Design review of a minibinder against a DUF6630 family protein from Metabacillus fastidiosus

Target sequence: MDLYSKIIKEKIFSVKEAEEAFDYLNDNYYVAYIDWKLDFEDVVYNLNLLLHKLGYEQLELRDNDDLLGEEAIEYIAKYINNENWECISIDVDTDGLYIGIVNLRHIEELEKAVEQLGYKLYRY

Starting binder sequence: QEEEEGLTEEERRERAIALIFIALEPDSFFEEVAKAILEEAARRSGGSSPSEEEVKEAAREFREALRRSPRSGEEFLRRLASQ

Folding the sequences together gives this model.
Amino acid sequence: MDLYSKIIKEKIFSVKEAEEAFDYLNDNYYVAYIDWKLDFEDVVYNLNLLLHKLGYEQLELRDNDDLLGEEAIEYIAKYINNENWECISIDVDTDGLYIGIVNLRHIEELEKAVEQLGYKLYRY
Amino acid sequence: QEEEEGLTEEERRERAIALIFIALEPDSFFEEVAKAILEEAARRSGGSSPSEEEVKEAAREFREALRRSPRSGEEFLRRLASQ
Repeated sequence: MDLYSKIIKEKIFSVKEAEEAFDYLNDNYYVAYIDWKLDFEDVVYNLNLLLHKLGYEQLELRDNDDLLGEEAIEYIAKYINNENWECISIDVDTDGLYIGIVNLRHIEELEKAVEQLGYKLYRY
Repeated sequence: QEEEEGLTEEERRERAIALIFIALEPDSFFEEVAKAILEEAARRSGGSSPSEEEVKEAAREFREALRRSPRSGEEFLRRLASQ
């Protein structure tokens, strides 16, 4: 199998189902799965893995015991969002959310793609 | 929009998955793919390594092909590899 075939088969075109796509993105730190009960410190940790993968500056935020799951994401997103990218989450009908950081040029297209699969995208 | 009219439901799902990858993976992923292919093509032809501009343009074209469908993306890369 040559380099071209390996890249294509293993990275983009071998994924036929949405669950496999999110597993792949999660395994590669392009998204993170956030349980609805996950505490603030762990949400920051997961978002820092995504930021690190993208080569962006790490967050250093004071802990906040009152914020869990999506509430933590919403708060932390204020420190991530800017004119170039935005923190989002995707609800795939589970007890949690896949979070990601997306360039704003793709956000509307991403939302439509997520809806085409029957899921919902949240913007923060 | 014309491209969506010719797609089956399965093809629409596959295209949606590709769009999710385009949105969530960094530009550098697509550039690495394009660069590897262009470097191999140059090696076979005895040509020069691709410029940064050539890599970015090929990556942009690859993303545009993927937006049409995963099959179009695959076909683009095969043509790129064969030049």

The site on the target was a largely helical surface with a hydrophobic middle, including L25, L110, V114 and L117, and a charged rim that included K16, R105 and E109. Beside it lay a target loop carrying I12 and F13, and a helix bearing L3, Y4, I7 and I8. The 83-residue binder laid its first helix across the middle, while its other three helices mainly met the neighbouring loop and helix. All structures and binding effects described here were predicted by computation, and none was measured experimentally.

Each variant was compared with its parent, the best design at that point. The first, L66I in binder helix 3, was predicted to be neutral. The leucine had rested against target I12 and F13, whereas isoleucine only grazed F13. Binder F62 also lost target I12, and binder R67 lost its hydrogen bond to target H106, suggesting that these helix 3 contacts contributed little. The starting design remained the parent.

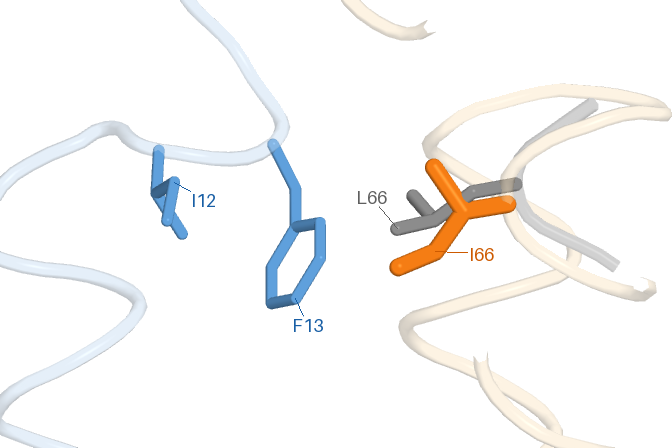
L66I beside target I12 and F13, with the old side chain in gray, the new one in orange and target residues in blue. Only one of the repeated predictions is pictured each time, with dashes for its possible hydrogen bonds; the description keeps to bonds found in a majority of the models.

L77M, in binder helix 4, performed on a par with the parent in silico and was not kept. Leucine had touched both target Y4 and I8, and the more flexible methionine retained only I8. Binder F30 meanwhile gained a contact with target I12, which may have offset the loss.

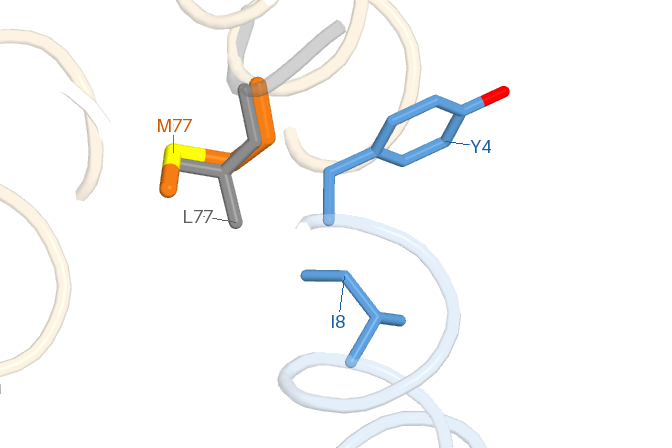
L77M with target Y4 and I8.

Back in helix 3, L66K left predicted binding about the same and was set aside. Like isoleucine, lysine gave up target I12 and scarcely reached F13, while binder I20 gained contacts with target A113 and L117. Since both a branched and a charged replacement were tolerated, binder position 66 probably lay at a forgiving edge of the interface.

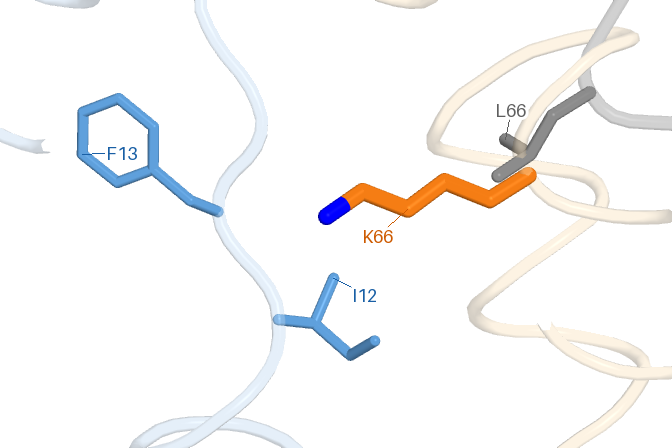
L66K with target I12 and F13.

E25F, in the loop after binder helix 1, was predicted to boost binding. Glutamate had lain against target L25 and Y30, placing a charge beside largely nonpolar side chains without forming a salt bridge. Phenylalanine kept both contacts and added target I12 and Y24, and the adjacent binder L24 gained target V31. The ring probably suited this patch because it covered more hydrophobic surface without the cost of stripping water from a carboxylate. Although binder F62 and R67 lost some packing, this variant became the parent.

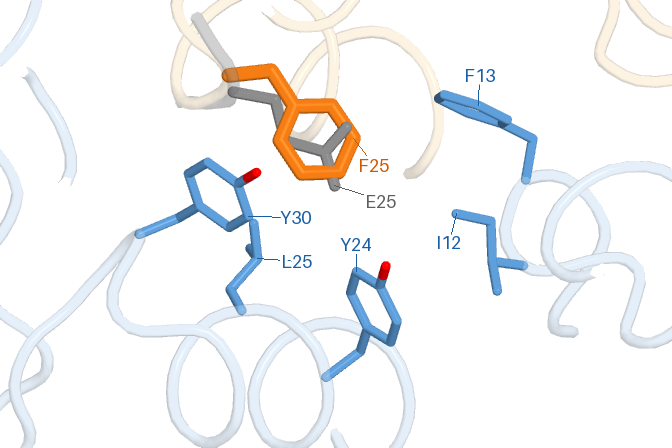
E25F among target I12, F13, Y24, L25 and Y30.

D27T, at the start of binder helix 2, underperformed the new parent in silico. Aspartate had formed a salt bridge with target R105, whereas the uncharged threonine found no lasting partner on the target. Loss of that charge pair was the simplest explanation, and the aspartate stayed.

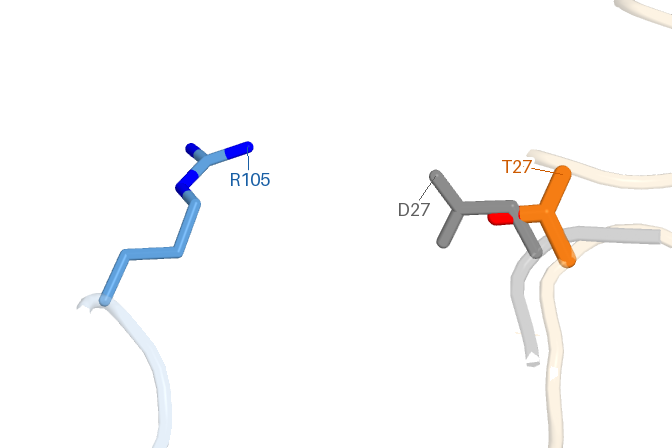
D27T with target R105.

The change I17L in binder helix 1 was predicted to be neutral and was not adopted. Isoleucine had lain along target V15, K16, E17 and L117. Leucine kept all of these and also reached target A18, so either aliphatic shape appeared to fill the space adequately.

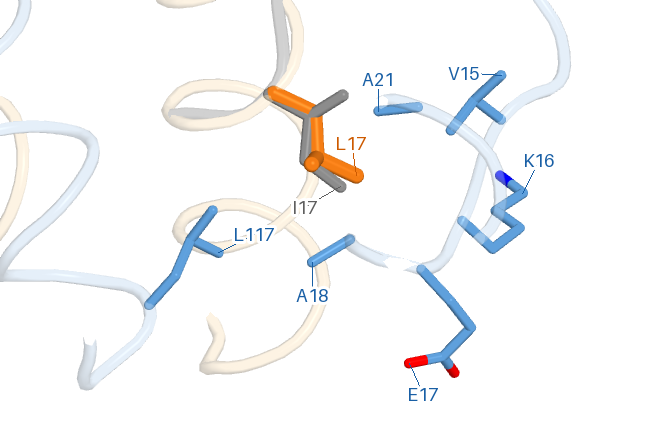
I17L with target V15, K16, E17, A18, A21 and L117.

In binder helix 2, E32A made no appreciable difference to computed binding, and the parent was retained. Glutamate and alanine each only brushed target L3. With so little contact, neither the charge nor the length of this side chain seemed to matter.

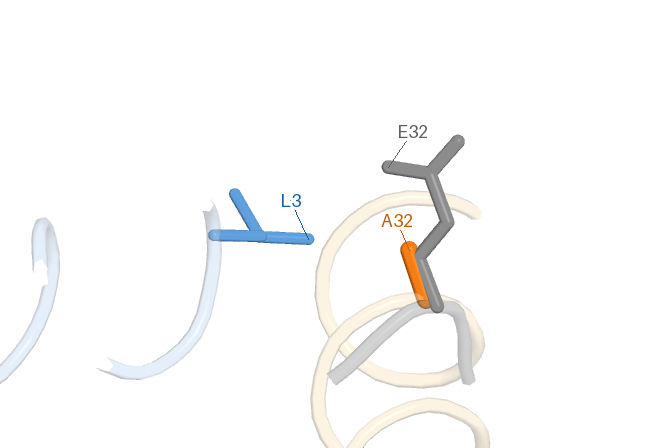
E32A with target L3.

A23R, in binder helix 1, was predicted to be deleterious and was dropped. Alanine had sat against target H106 and L110. Arginine preserved those contacts and added a salt bridge to target E109, so the contacts alone did not explain the result. One possibility was that a methyl group fitted the close approach of the two helices, while a long, charged side chain paid more in confinement and lost hydration than the salt bridge returned.

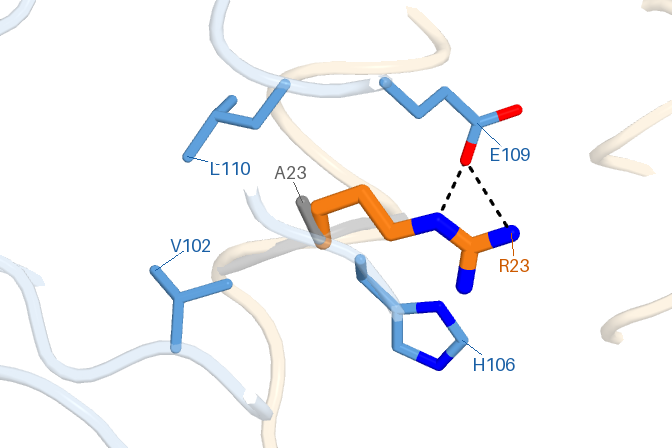
A23R with target V102, H106, E109 and L110.

With F62Y in helix 3, the binder roughly matched its parent in silico. Phenylalanine had made only glancing contact with target F13, and tyrosine was similarly marginal against target I12. The added hydroxyl found no hydrogen bond to the target, and the change was not carried forward.

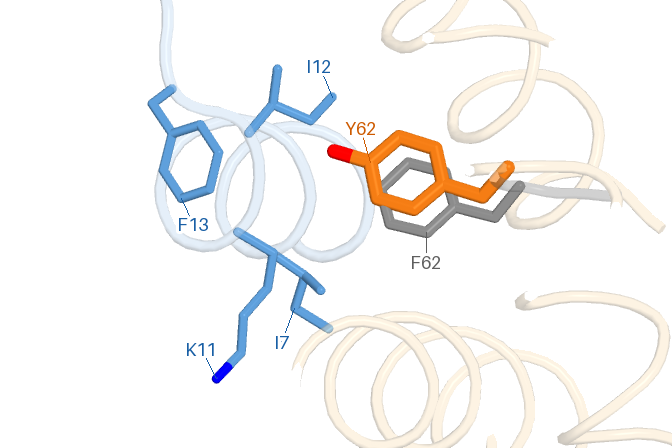
F62Y with target I7, K11, I12 and F13.

E10K, a charge reversal in binder helix 1, was predicted to diminish binding and was discarded. Glutamate had been just within reach of target K16, and lysine made no stable target contact. Because charges interact beyond touching distance, the change may have turned an attraction to K16 into a repulsion. A new salt bridge between binder E74 and target K9 evidently did not compensate.

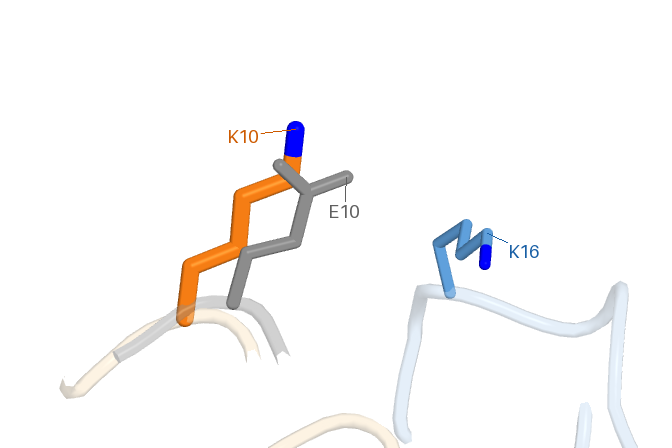
E10K with target K16.

The reversal R71E in binder helix 4 was neutral in the predictions. Arginine had no persistent contact with the target, and glutamate only skimmed target Y4. The salt bridge from binder E74 to target K9 appeared here too, again without a net gain, and the parent stood.

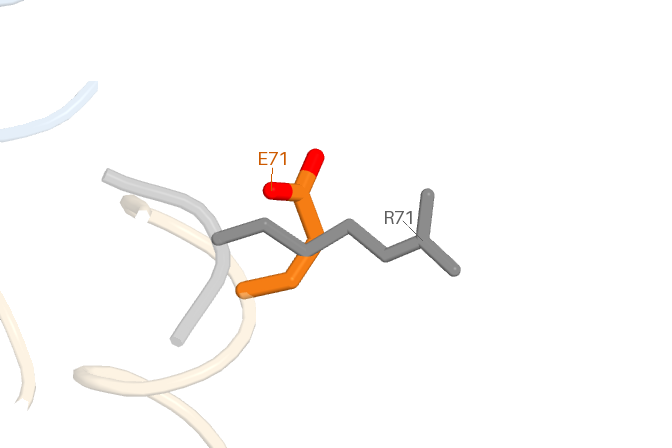
R71E, with the old binder laid onto the new pose and no target residue near enough to be drawn.

F21V, in binder helix 1, neither outperformed nor underperformed in silico and was not kept. The ring had contacted target I12, A21, Y24 and L25, of which valine retained I12 and L25. Binder F25 also lost target L25. New packing of binder I22 on target I12 and of binder R67 on target E109 may have made up the difference. Despite its broad contacts, an aromatic ring did not appear essential here.

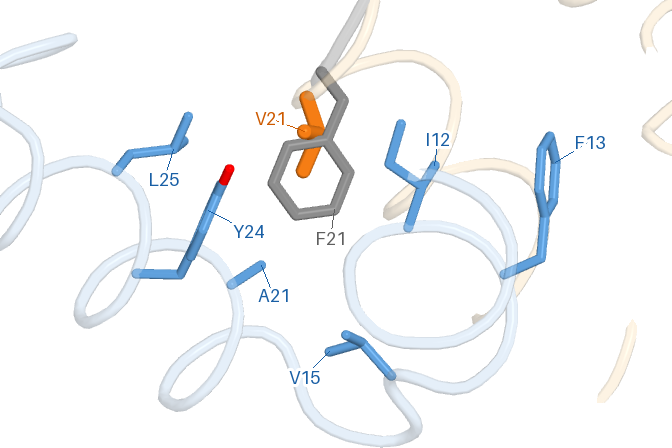
F21V among target I12, F13, V15, A21, Y24 and L25.

E14R, also in binder helix 1, was predicted to leave binding essentially unchanged, so the parent stayed. Glutamate had packed against target K16 and formed a salt bridge with it, and arginine lost both interactions. The contacts did not explain why this reversal was tolerated when E10K, with less visible contact to lose, was not.

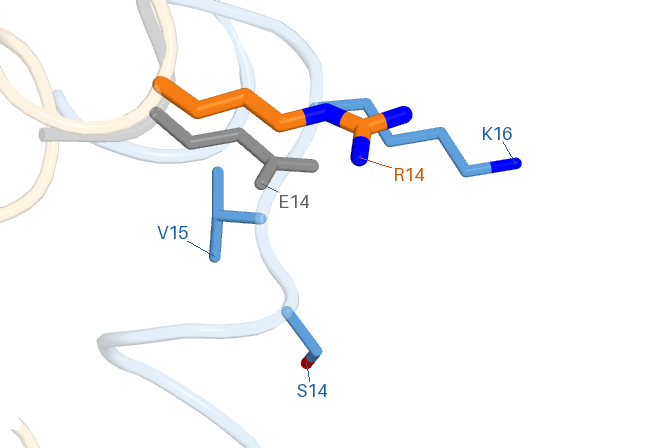
E14R with target S14, V15 and K16.

A23Q in binder helix 1 underperformed in silico and was rejected. Glutamine kept the alanine's contacts with target H106 and L110 and added a hydrogen bond to target E109, while binder I17 lost target V15. Two longer, polar side chains had now reached E109 from this position and fared worse. That suggested a preference for a small residue, perhaps because extra bulk disturbed the seating of the helix.

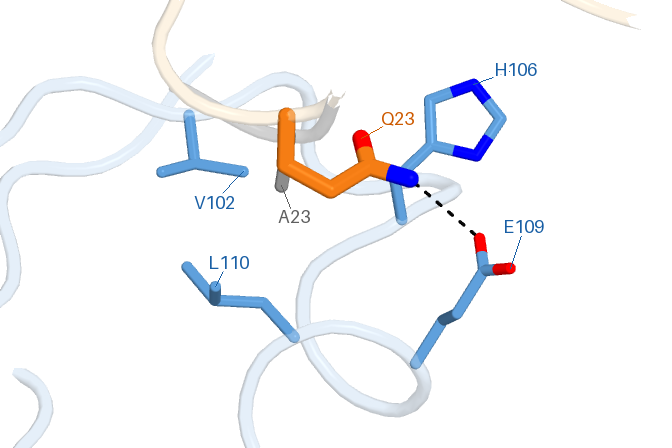
A23Q with target V102, H106, E109 and L110.

The predictions marked F30I, in binder helix 2, as deleterious, and phenylalanine was retained. Neither residue held a steady contact with the target in this comparison, but other contacts moved. Binder V33 gained target Y4 and I8, binder R67 gained target E109, and binder P70 lost target F13. The effect may have been indirect, with the smaller, beta-branched isoleucine altering how the binder's helices packed together.

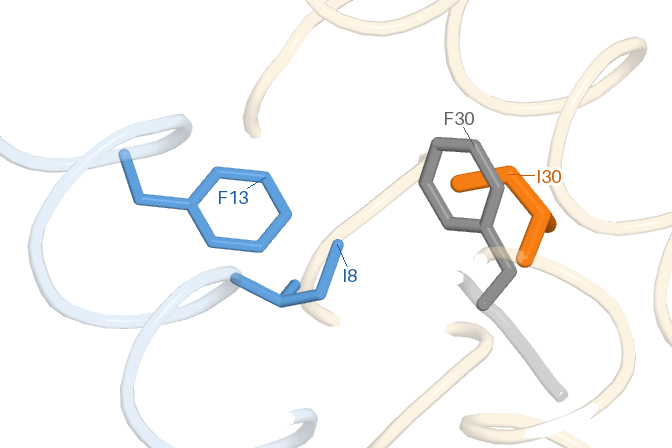
F30I with target I8 and F13.

L19V, in binder helix 1, outperformed the parent in silico. Leucine and valine both lay against target E109 and A113, so the contacts offered no clear reason. The shorter side chain may have fitted more easily between the helices, as suggested for binder A23 one turn away. The change was carried forward alongside E25F in the new parent.

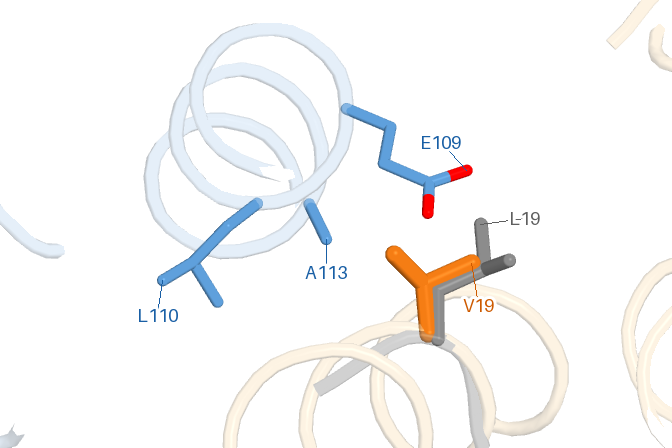
L19V with target E109, L110 and A113.

F29P, in binder helix 2, was predicted to diminish binding sharply and was not kept. Phenylalanine had nestled among target L3, I7 and F13, whereas proline only grazed target Y30. The binder shifted on the target, with binder F25 and F62 losing target F13 and binder V33 losing target L3. Proline both removed a large hydrophobic surface and constrained the backbone, and either effect could have contributed.

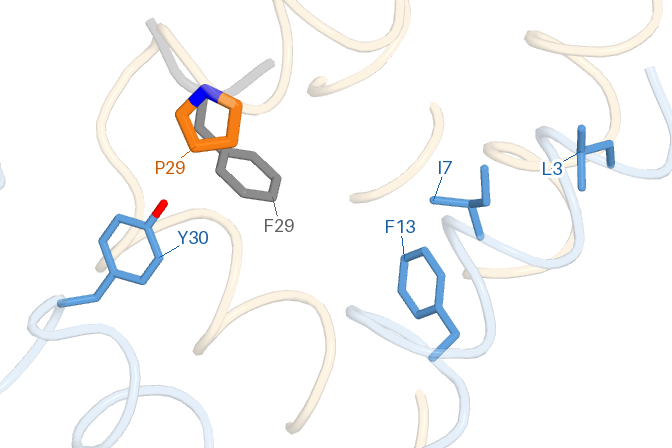
F29P with target L3, I7, F13 and Y30.

The best design overall carried E25F and L19V, and it outperformed the starting design by a wide margin in silico, with a confidently predicted interface.

Final binder sequence: QEEEEGLTEEERRERAIAVIFIALFPDSFFEEVAKAILEEAARRSGGSSPSEEEVKEAAREFREALRRSPRSGEEFLRRLASQ

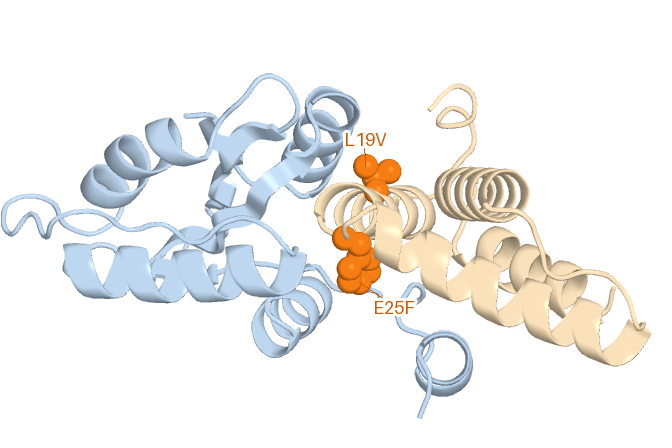
The whole final complex, with the target in pale blue, the binder in pale orange and the side chains changed by L19V and E25F as orange spheres.

Taken together, the predictions favored a hydrophobic face on binder helix 1, where A16, I17, I20, F21 and L24 covered the target surface around V15, L25, L110, V114 and L117. Leucine was tolerated at binder position 17 and valine at 21, while 16, 20 and 24 were never varied. Facing the target helix that carried H106, E109 and A113, compact side chains did best, with valine preferred to leucine at binder position 19 and alanine to arginine or glutamine at 23. Phenylalanine was the preferred residue of those tried at binder position 25, against target Y24, L25 and Y30, and at 29, against target L3, I7 and F13. It was also preferred at binder position 30, which touched target F13 in the final model.

At the rim, the predictions favored acidic residues at binder positions 10 and 27, opposite target K16 and R105. Binder positions 14, 32, 62, 66, 71 and 77 accepted the changes tried without predicted benefit. The binder changes to avoid, on this evidence, were a positive charge at 10, loss of the acid at 27, a long polar side chain at 23 even when it reached target E109, isoleucine at 30 and, above all, proline in place of the ring at 29.